Scientist: The target is a PD-(D/E)XK nuclease family protein from Rickettsieae, possibly a single domain of it, and the binder is a nanobody.

Target sequence: MTLISQELKTEVTIGTNLNDDAKIGRIDLLAIDAKTITIIDYKSDANPPKNRQLVKESYIDQLNFYRHIVAKLYPDNEIICKILWLEGSSFMTIRHC

Starting nanobody: EVQLLESGGGLVQAGDSLRLSCAASGRLSDVFIMGWFRQAPGKEREFVAAILRLADSTYYADSVKGRFTISRDNAKNTVYLQMNSLKPEDTAIYYCAASRVLLLSVRLRPSQVAYWGQGTQVTVSS

Folding the sequences together gives this model.
């Protein structure tokens, strides 16, 4: 079976609240296909952590914010979160964000 | 740019149904939410309903919940508003709206709308 084409979106404004004090964030890269949505957040840290246990909690909290919104809006898709560490150009998957 | 063209408005009696259509054209890749607002004479535009372009998540204003149904046909880039059990209070110009913001509730505020249609009149007489 041939997979359905993927839509890639950059700099996606995302929010949880409808009033003027709404919490608003921005997803760096959002990939949407038939089964999976991938959230990618870019980080410019000079010394990226070597494993996800060492990732700043604030980065995990940011991804959890995005995942929460995207999962509710797209209940039929698997949501995958990744960090792209710009220093060294490496991806890290955050499965329990 | 995105252009939105509404159709399906008209004059009906209380209790009747109408179906509005909003045909979208242009660069839709950045549009996440499409929906409907309405504006009665002398009032502000108010949110009616919205749906995601790439999923079935929806949101409805309390005043229309249970009576109106929003849907889409992505092959035609068209969003529909099925309006049942119409009341005189539903009389308004109905505007199609499109947004580039991804919101948890799908509900839009006017300031979050990137593109508006020209509007179609719905008049419900008693």

Where do they meet?

Colleague: The nanobody's CDR3 loop pairs with the backbone of a target strand at Thr13 and Gly15, while its side chains reach a helix bearing Ile69, Lys72 and Leu73. CDR1 and CDR2 cover neighbouring surface. Numbering is sequential along each chain, not by an antibody scheme. All structures and binding changes here are computed, not measured.

Scientist: In CDR2, Leu54 rests against the target's Glu7 and Ile32. Does Leu54Ile strengthen or weaken the complex?

Colleague: It is predicted to weaken it, so the starting design remains the current lead. No reliable pose emerges, but branching nearer the backbone may fit poorly here.

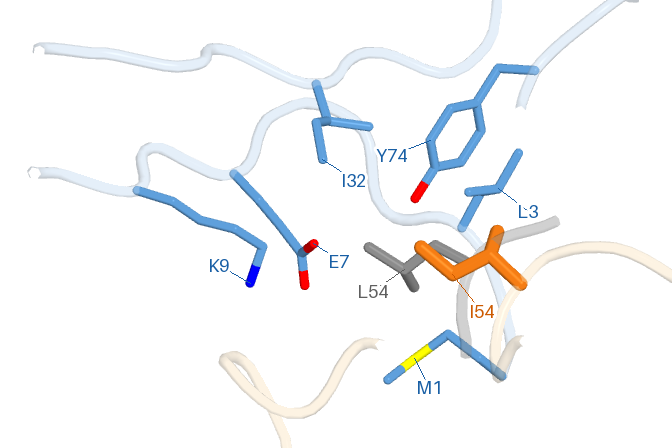
Leu54Ile near target Glu7 and Ile32, with the old side chain gray, the new one orange and target residues blue. These views use one predicted model apiece and draw its polar contacts as dashes; the text goes by what most predictions agree on, which may be fewer bonds.

Scientist: In CDR3, Val101 touches target Thr13, while Leu102 pairs with the strand and contacts Ile14, Leu73 and Tyr74. Is Val101Gln/Leu102Thr likely to gain or lose affinity?

Colleague: It is expected to lose a great deal. The mutant's placement is uncertain. Polar side chains probably suit this greasy patch badly, though neither swap can be blamed alone.

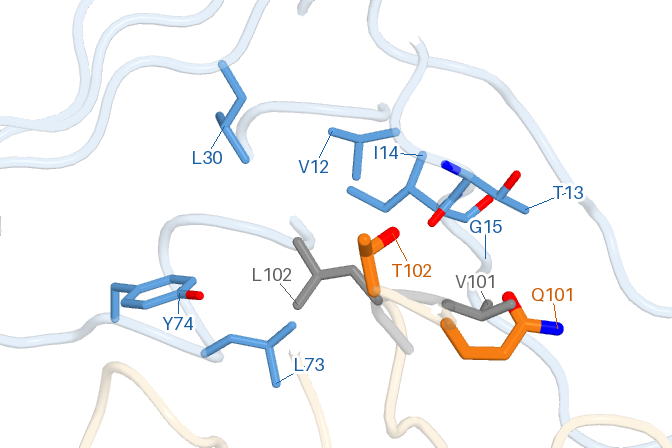
Val101Gln/Leu102Thr laid onto the earlier pose, beside target Thr13, Ile14, Leu73 and Tyr74.

Scientist: The binder's Val106 grazes target Leu73, its Arg107 has no steady partner, and its Arg109 touches target Asn19 and forms a salt bridge with Asp20. Does Val106Gly/Arg107Phe/Arg109Phe compromise recognition?

Colleague: Yes, predicted recognition suffers. Without a dependable pose, the cause is unclear, although glycine could loosen the loop.

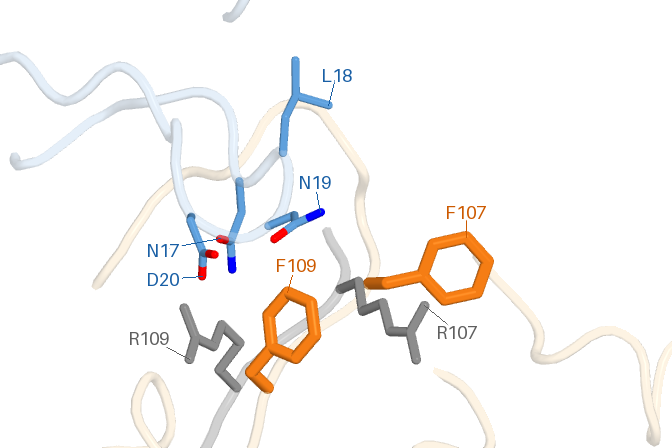
Arg107Phe and Arg109Phe near target Asn17, Asn19 and Asp20.

Scientist: In CDR1, Ser29 makes a backbone hydrogen bond to target Lys9. The binder's Leu104 pairs with target Gly15 and lies against Thr16, Ile69 and Lys72, and its Val106 grazes target Leu73. Is the binder improved by Ser29Thr/Leu104Glu/Val106Leu?

Colleague: It appears so, by a large predicted margin, and this becomes the current lead. Thr29 and Glu104 keep the old contacts, Glu104 adds a salt bridge to target Lys72, and Leu106 settles onto target Leu73. Charge pairing and fuller hydrophobic contact may both help.

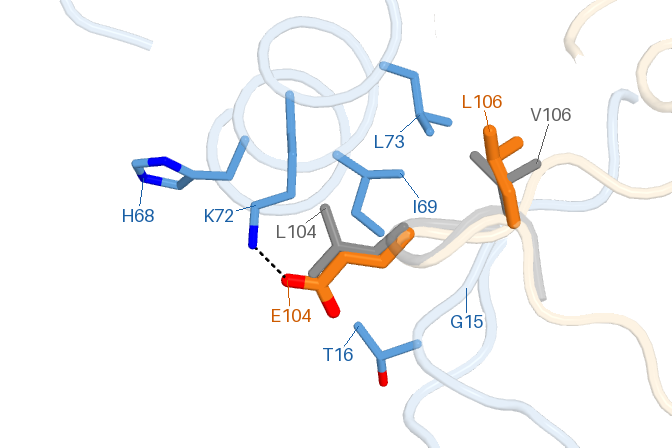
Leu104Glu and Val106Leu beside target Ile69, Lys72 and Leu73.

Scientist: The binder's Leu52 sits on target Leu73 and Tyr74, its Leu103 skims target Gly15, Ile69 and Leu73, and its Glu104 holds that salt bridge. Does Leu52Phe/Leu103Met/Glu104Lys strengthen or weaken the complex?

Colleague: It weakens it sharply in the model, leaving no trustworthy pose. A lysine facing target Lys72 would plausibly be repelled, but the other swaps may contribute.

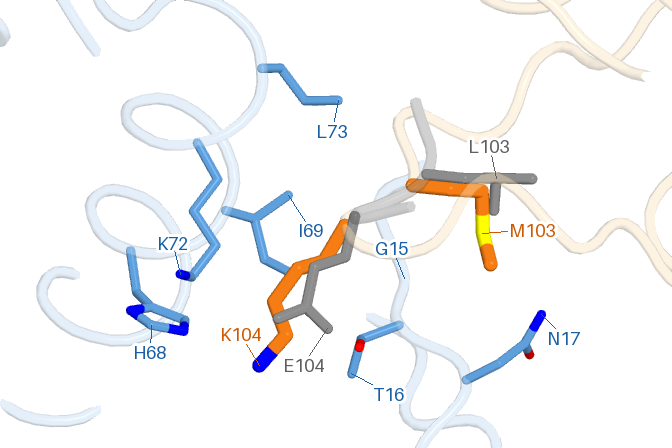
Leu103Met and Glu104Lys near target Gly15, Ile69 and Lys72.

Scientist: The binder's Phe32 covers target Lys9, Val12 and Leu30, and its Leu102 nestles among target Ile14, Leu73 and Tyr74. Should Phe32Leu/Leu102Thr gain or lose affinity?

Colleague: A heavy loss is predicted, with the geometry unresolved. Both swaps shrink hydrophobic side chains. Leu102Thr again accompanies a large drop, which casts suspicion on it without isolating it.

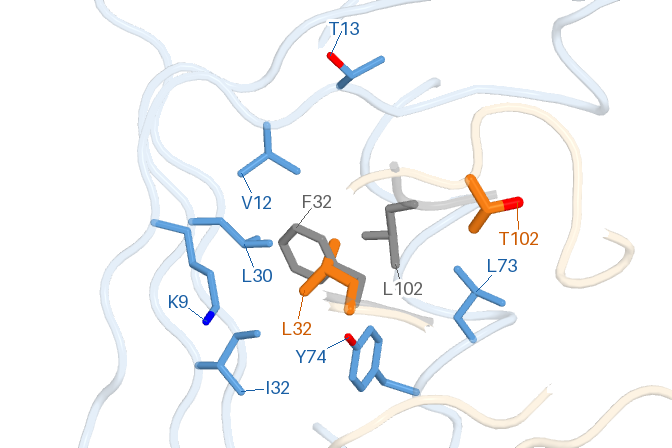
Phe32Leu/Leu102Thr laid onto the earlier pose, near target Val12, Leu30, Leu73 and Tyr74.

Scientist: The binder's Ser105 only brushes target Asn17. Does Ser105Asn compromise recognition?

Colleague: No, predicted recognition is about the same, and the swap is not kept. Asparagine makes equally faint contact, so one small polar residue seems as good as the other.

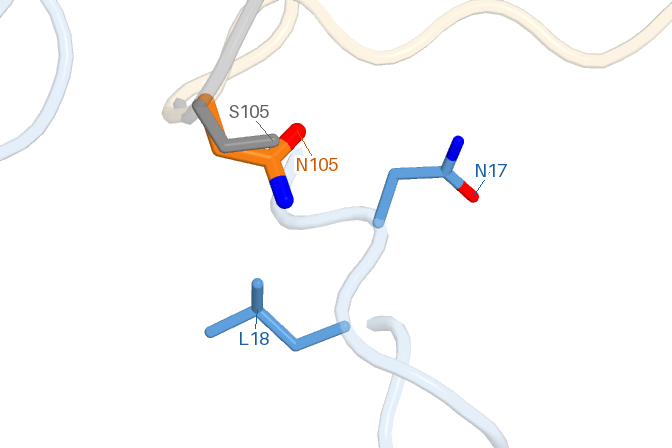
Ser105Asn beside target Asn17 and Leu18.

Scientist: In the current lead, Arg109 hardly reaches target Asn19 and Asp20. Is the binder improved by Arg109Phe alone?

Colleague: It appears not; computed binding barely moves, and arginine stays. The ring leans on target Asn17 without evident benefit. This suggests the earlier loss involved Val106Gly or Arg107Phe, although the background differs.

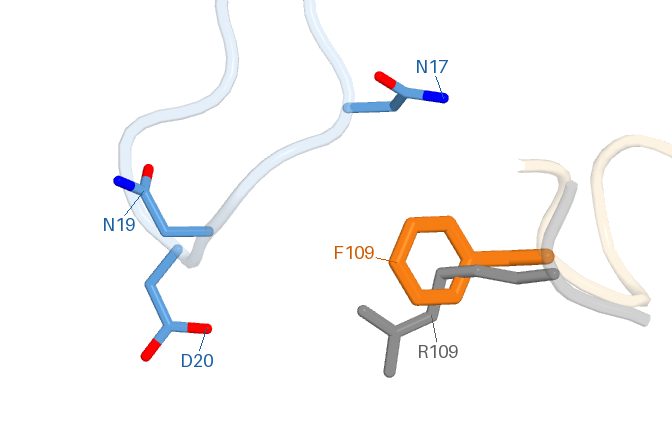
Arg109Phe with target Asn17, Asn19 and Asp20.

Scientist: The binder's Val101 rests on target Thr13, and its Gln112 just brushes target Asn17. Does Val101Ile/Gln112Glu strengthen or weaken the complex?

Colleague: It strengthens the modelled complex and becomes the current lead. Ile101 stays on target Thr13, while Glu112 hydrogen bonds to target Asn17. Either the added bulk or the new bond could be responsible.

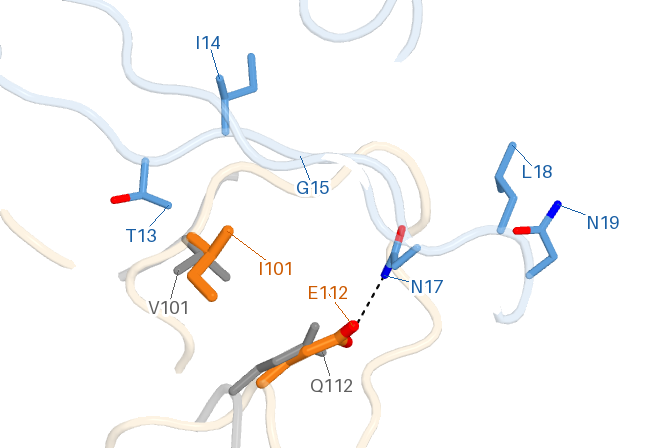
Val101Ile/Gln112Glu near target Thr13, Ile14 and Asn17.

Scientist: Given that bond from Glu112 to target Asn17, is Glu112Ser likely to gain or lose affinity?

Colleague: It is predicted to lose substantially. The mutant cannot be placed with confidence, but serine is probably too short to reach the asparagine's amide.

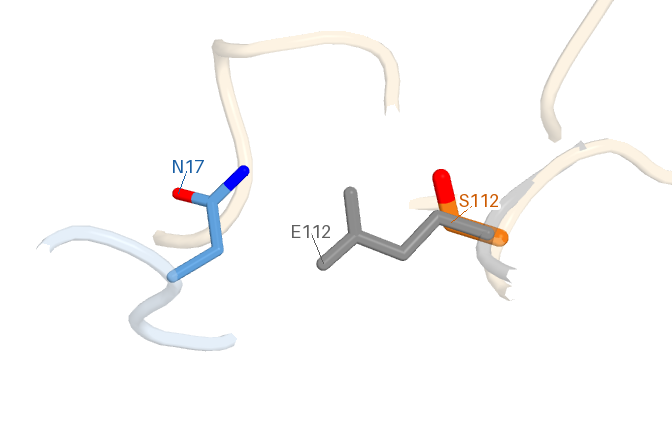
Glu112Ser laid onto the earlier pose, beside target Asn17.

Scientist: The binder's Leu103 now lies on target Asn17, and its Arg109 bonds to the backbone of target Asn19. Its Glu104 contacts target Gly15, Thr16, Leu18, His68, Ile69 and Lys72. Does Leu103Thr/Glu104Asp/Arg109Leu compromise recognition?

Colleague: Yes, severely, according to the prediction. All three side chains shorten and might lose their partners, but there is no firm pose to show which matters.

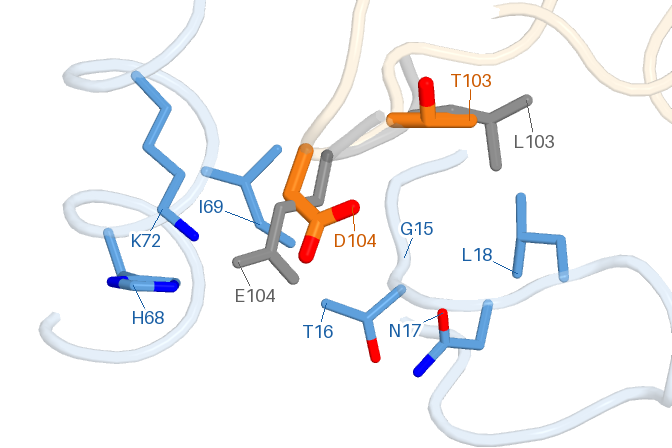
Leu103Thr and Glu104Asp near target Asn17, His68 and Lys72.

Scientist: Is the binder improved by Leu103Pro, replacing only the leucine that lies on target Asn17?

Colleague: It appears not; predicted binding is far worse, and the new contacts are uncertain. Proline restricts the backbone and may distort it between binder residues 102 and 104, which both pair with the target strand.

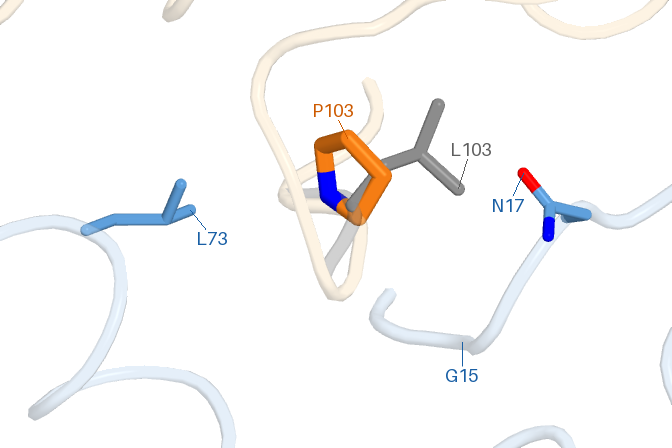
Leu103Pro with target Gly15, Asn17 and Leu73.

Scientist: The binder's Glu104 has its salt bridge to target Lys72 and a hydrogen bond to His68. Does Glu104Asp by itself strengthen or weaken the complex?

Colleague: It greatly weakens the predicted complex. Aspartate still meets target Gly15, Thr16 and Ile69 and bonds to the backbone of Asn17, but loses Lys72, His68 and Leu18. Nearby CDR3 hydrogen bonds also shift. The charge is unchanged, so reach is the likely problem.

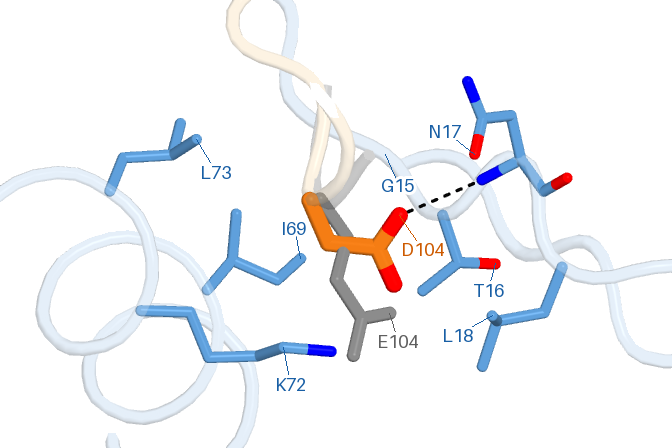
Glu104Asp among target Gly15, Thr16, Asn17, Ile69 and Lys72.

Scientist: Back in CDR2, Leu52 contacts target Leu73 and Tyr74. Would Leu52Tyr gain or lose affinity?

Colleague: A large loss is expected. The tyrosine keeps only target Leu73. The binder's Arg53 loses its salt bridge to target Glu7, and its Leu54 moves from target Glu7 and Ile32 to Tyr74. The bigger ring seems to displace CDR2, outweighing some added CDR3 contact.

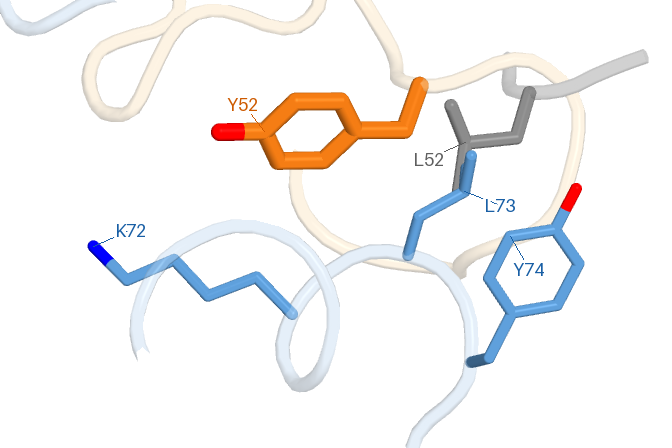
Leu52Tyr beside target Lys72, Leu73 and Tyr74.

Scientist: The current lead still has Leu103 against target Asn17. Does Leu103Trp compromise recognition?

Colleague: No, predicted recognition improves, making this the current lead. Tryptophan spreads across target Gly15, Thr16, Asn17 and Ile24. The binder's Ile101 also reaches target Ile14, and its Glu104 bonds to target Thr16. That broader coverage apparently outweighs losing the Arg53 salt bridge and Leu54's contact with target Ile32.

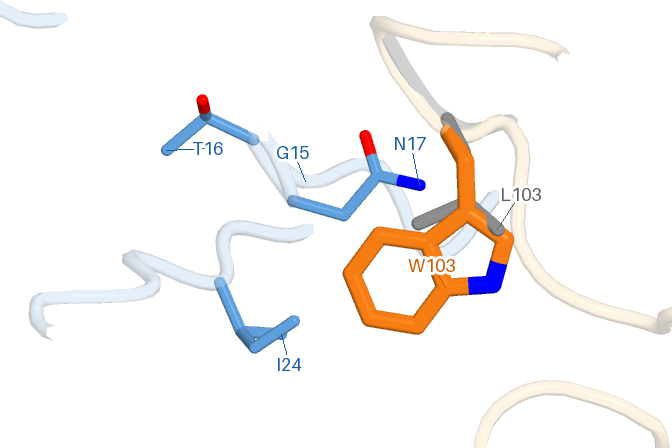
Leu103Trp with target Gly15, Thr16, Asn17 and Ile24.

Scientist: Is the binder improved by Trp103Asn, putting a small amide where that ring covers the target strand?

Colleague: It appears not; modelled binding falls steeply. Asparagine touches only target Leu18, and the contacts just gained by binder Ile101 and Glu104 disappear. Some CDR1 and CDR2 contacts return, but seemingly cannot replace the ring's broad surface.

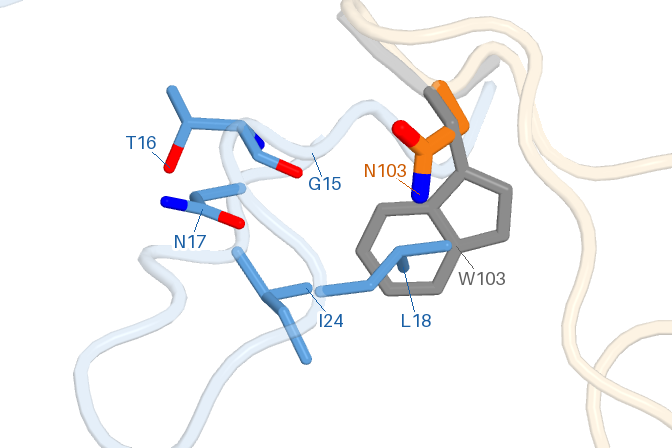
Trp103Asn near target Gly15, Asn17, Leu18 and Ile24.

Scientist: Which design comes out best overall?

Colleague: The one carrying Ser29Thr/Val101Ile/Leu103Trp/Leu104Glu/Val106Leu/Gln112Glu. It is predicted to bind far better than the start, with a confidently modelled interface.

Final sequence: EVQLLESGGGLVQAGDSLRLSCAASGRLTDVFIMGWFRQAPGKEREFVAAILRLADSTYYADSVKGRFTISRDNAKNTVYLQMNSLKPEDTAIYYCAASRILWESLRLRPSEVAYWGQGTQVTVSS

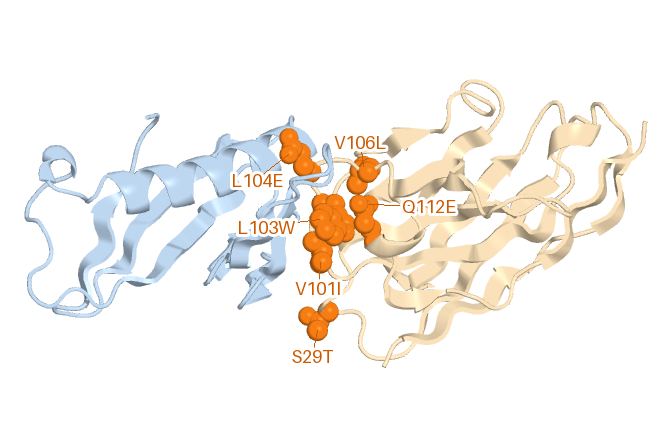
The whole final complex, with the target pale blue, the binder pale orange and side chains that differ from the start as orange spheres.

Scientist: What does this target want from a binder?

Colleague: The predictions favor a CDR3 that pairs its backbone with the target strand at Thr13 and Gly15. Along that stretch of the binder, they favor leucine at 102 for the hydrophobic patch, a broad aromatic at 103, and glutamate at 104, long enough to reach target Lys72 and His68. Glutamate at binder position 112 suits target Asn17, and leucines suit binder positions 52 and 54. The binder's Phe32, Thr29, Ile101 and Leu106 also make contact, though their separate contributions are unresolved.

Binder positions 105 and 109 each tolerate the single swap tried. The predictions argue against shortening 104 or 112, proline or asparagine at 103, tyrosine at 52 and isoleucine at 54. Threonine at 102 and lysine at 104 also look unfavorable, but only on the evidence of combined swaps.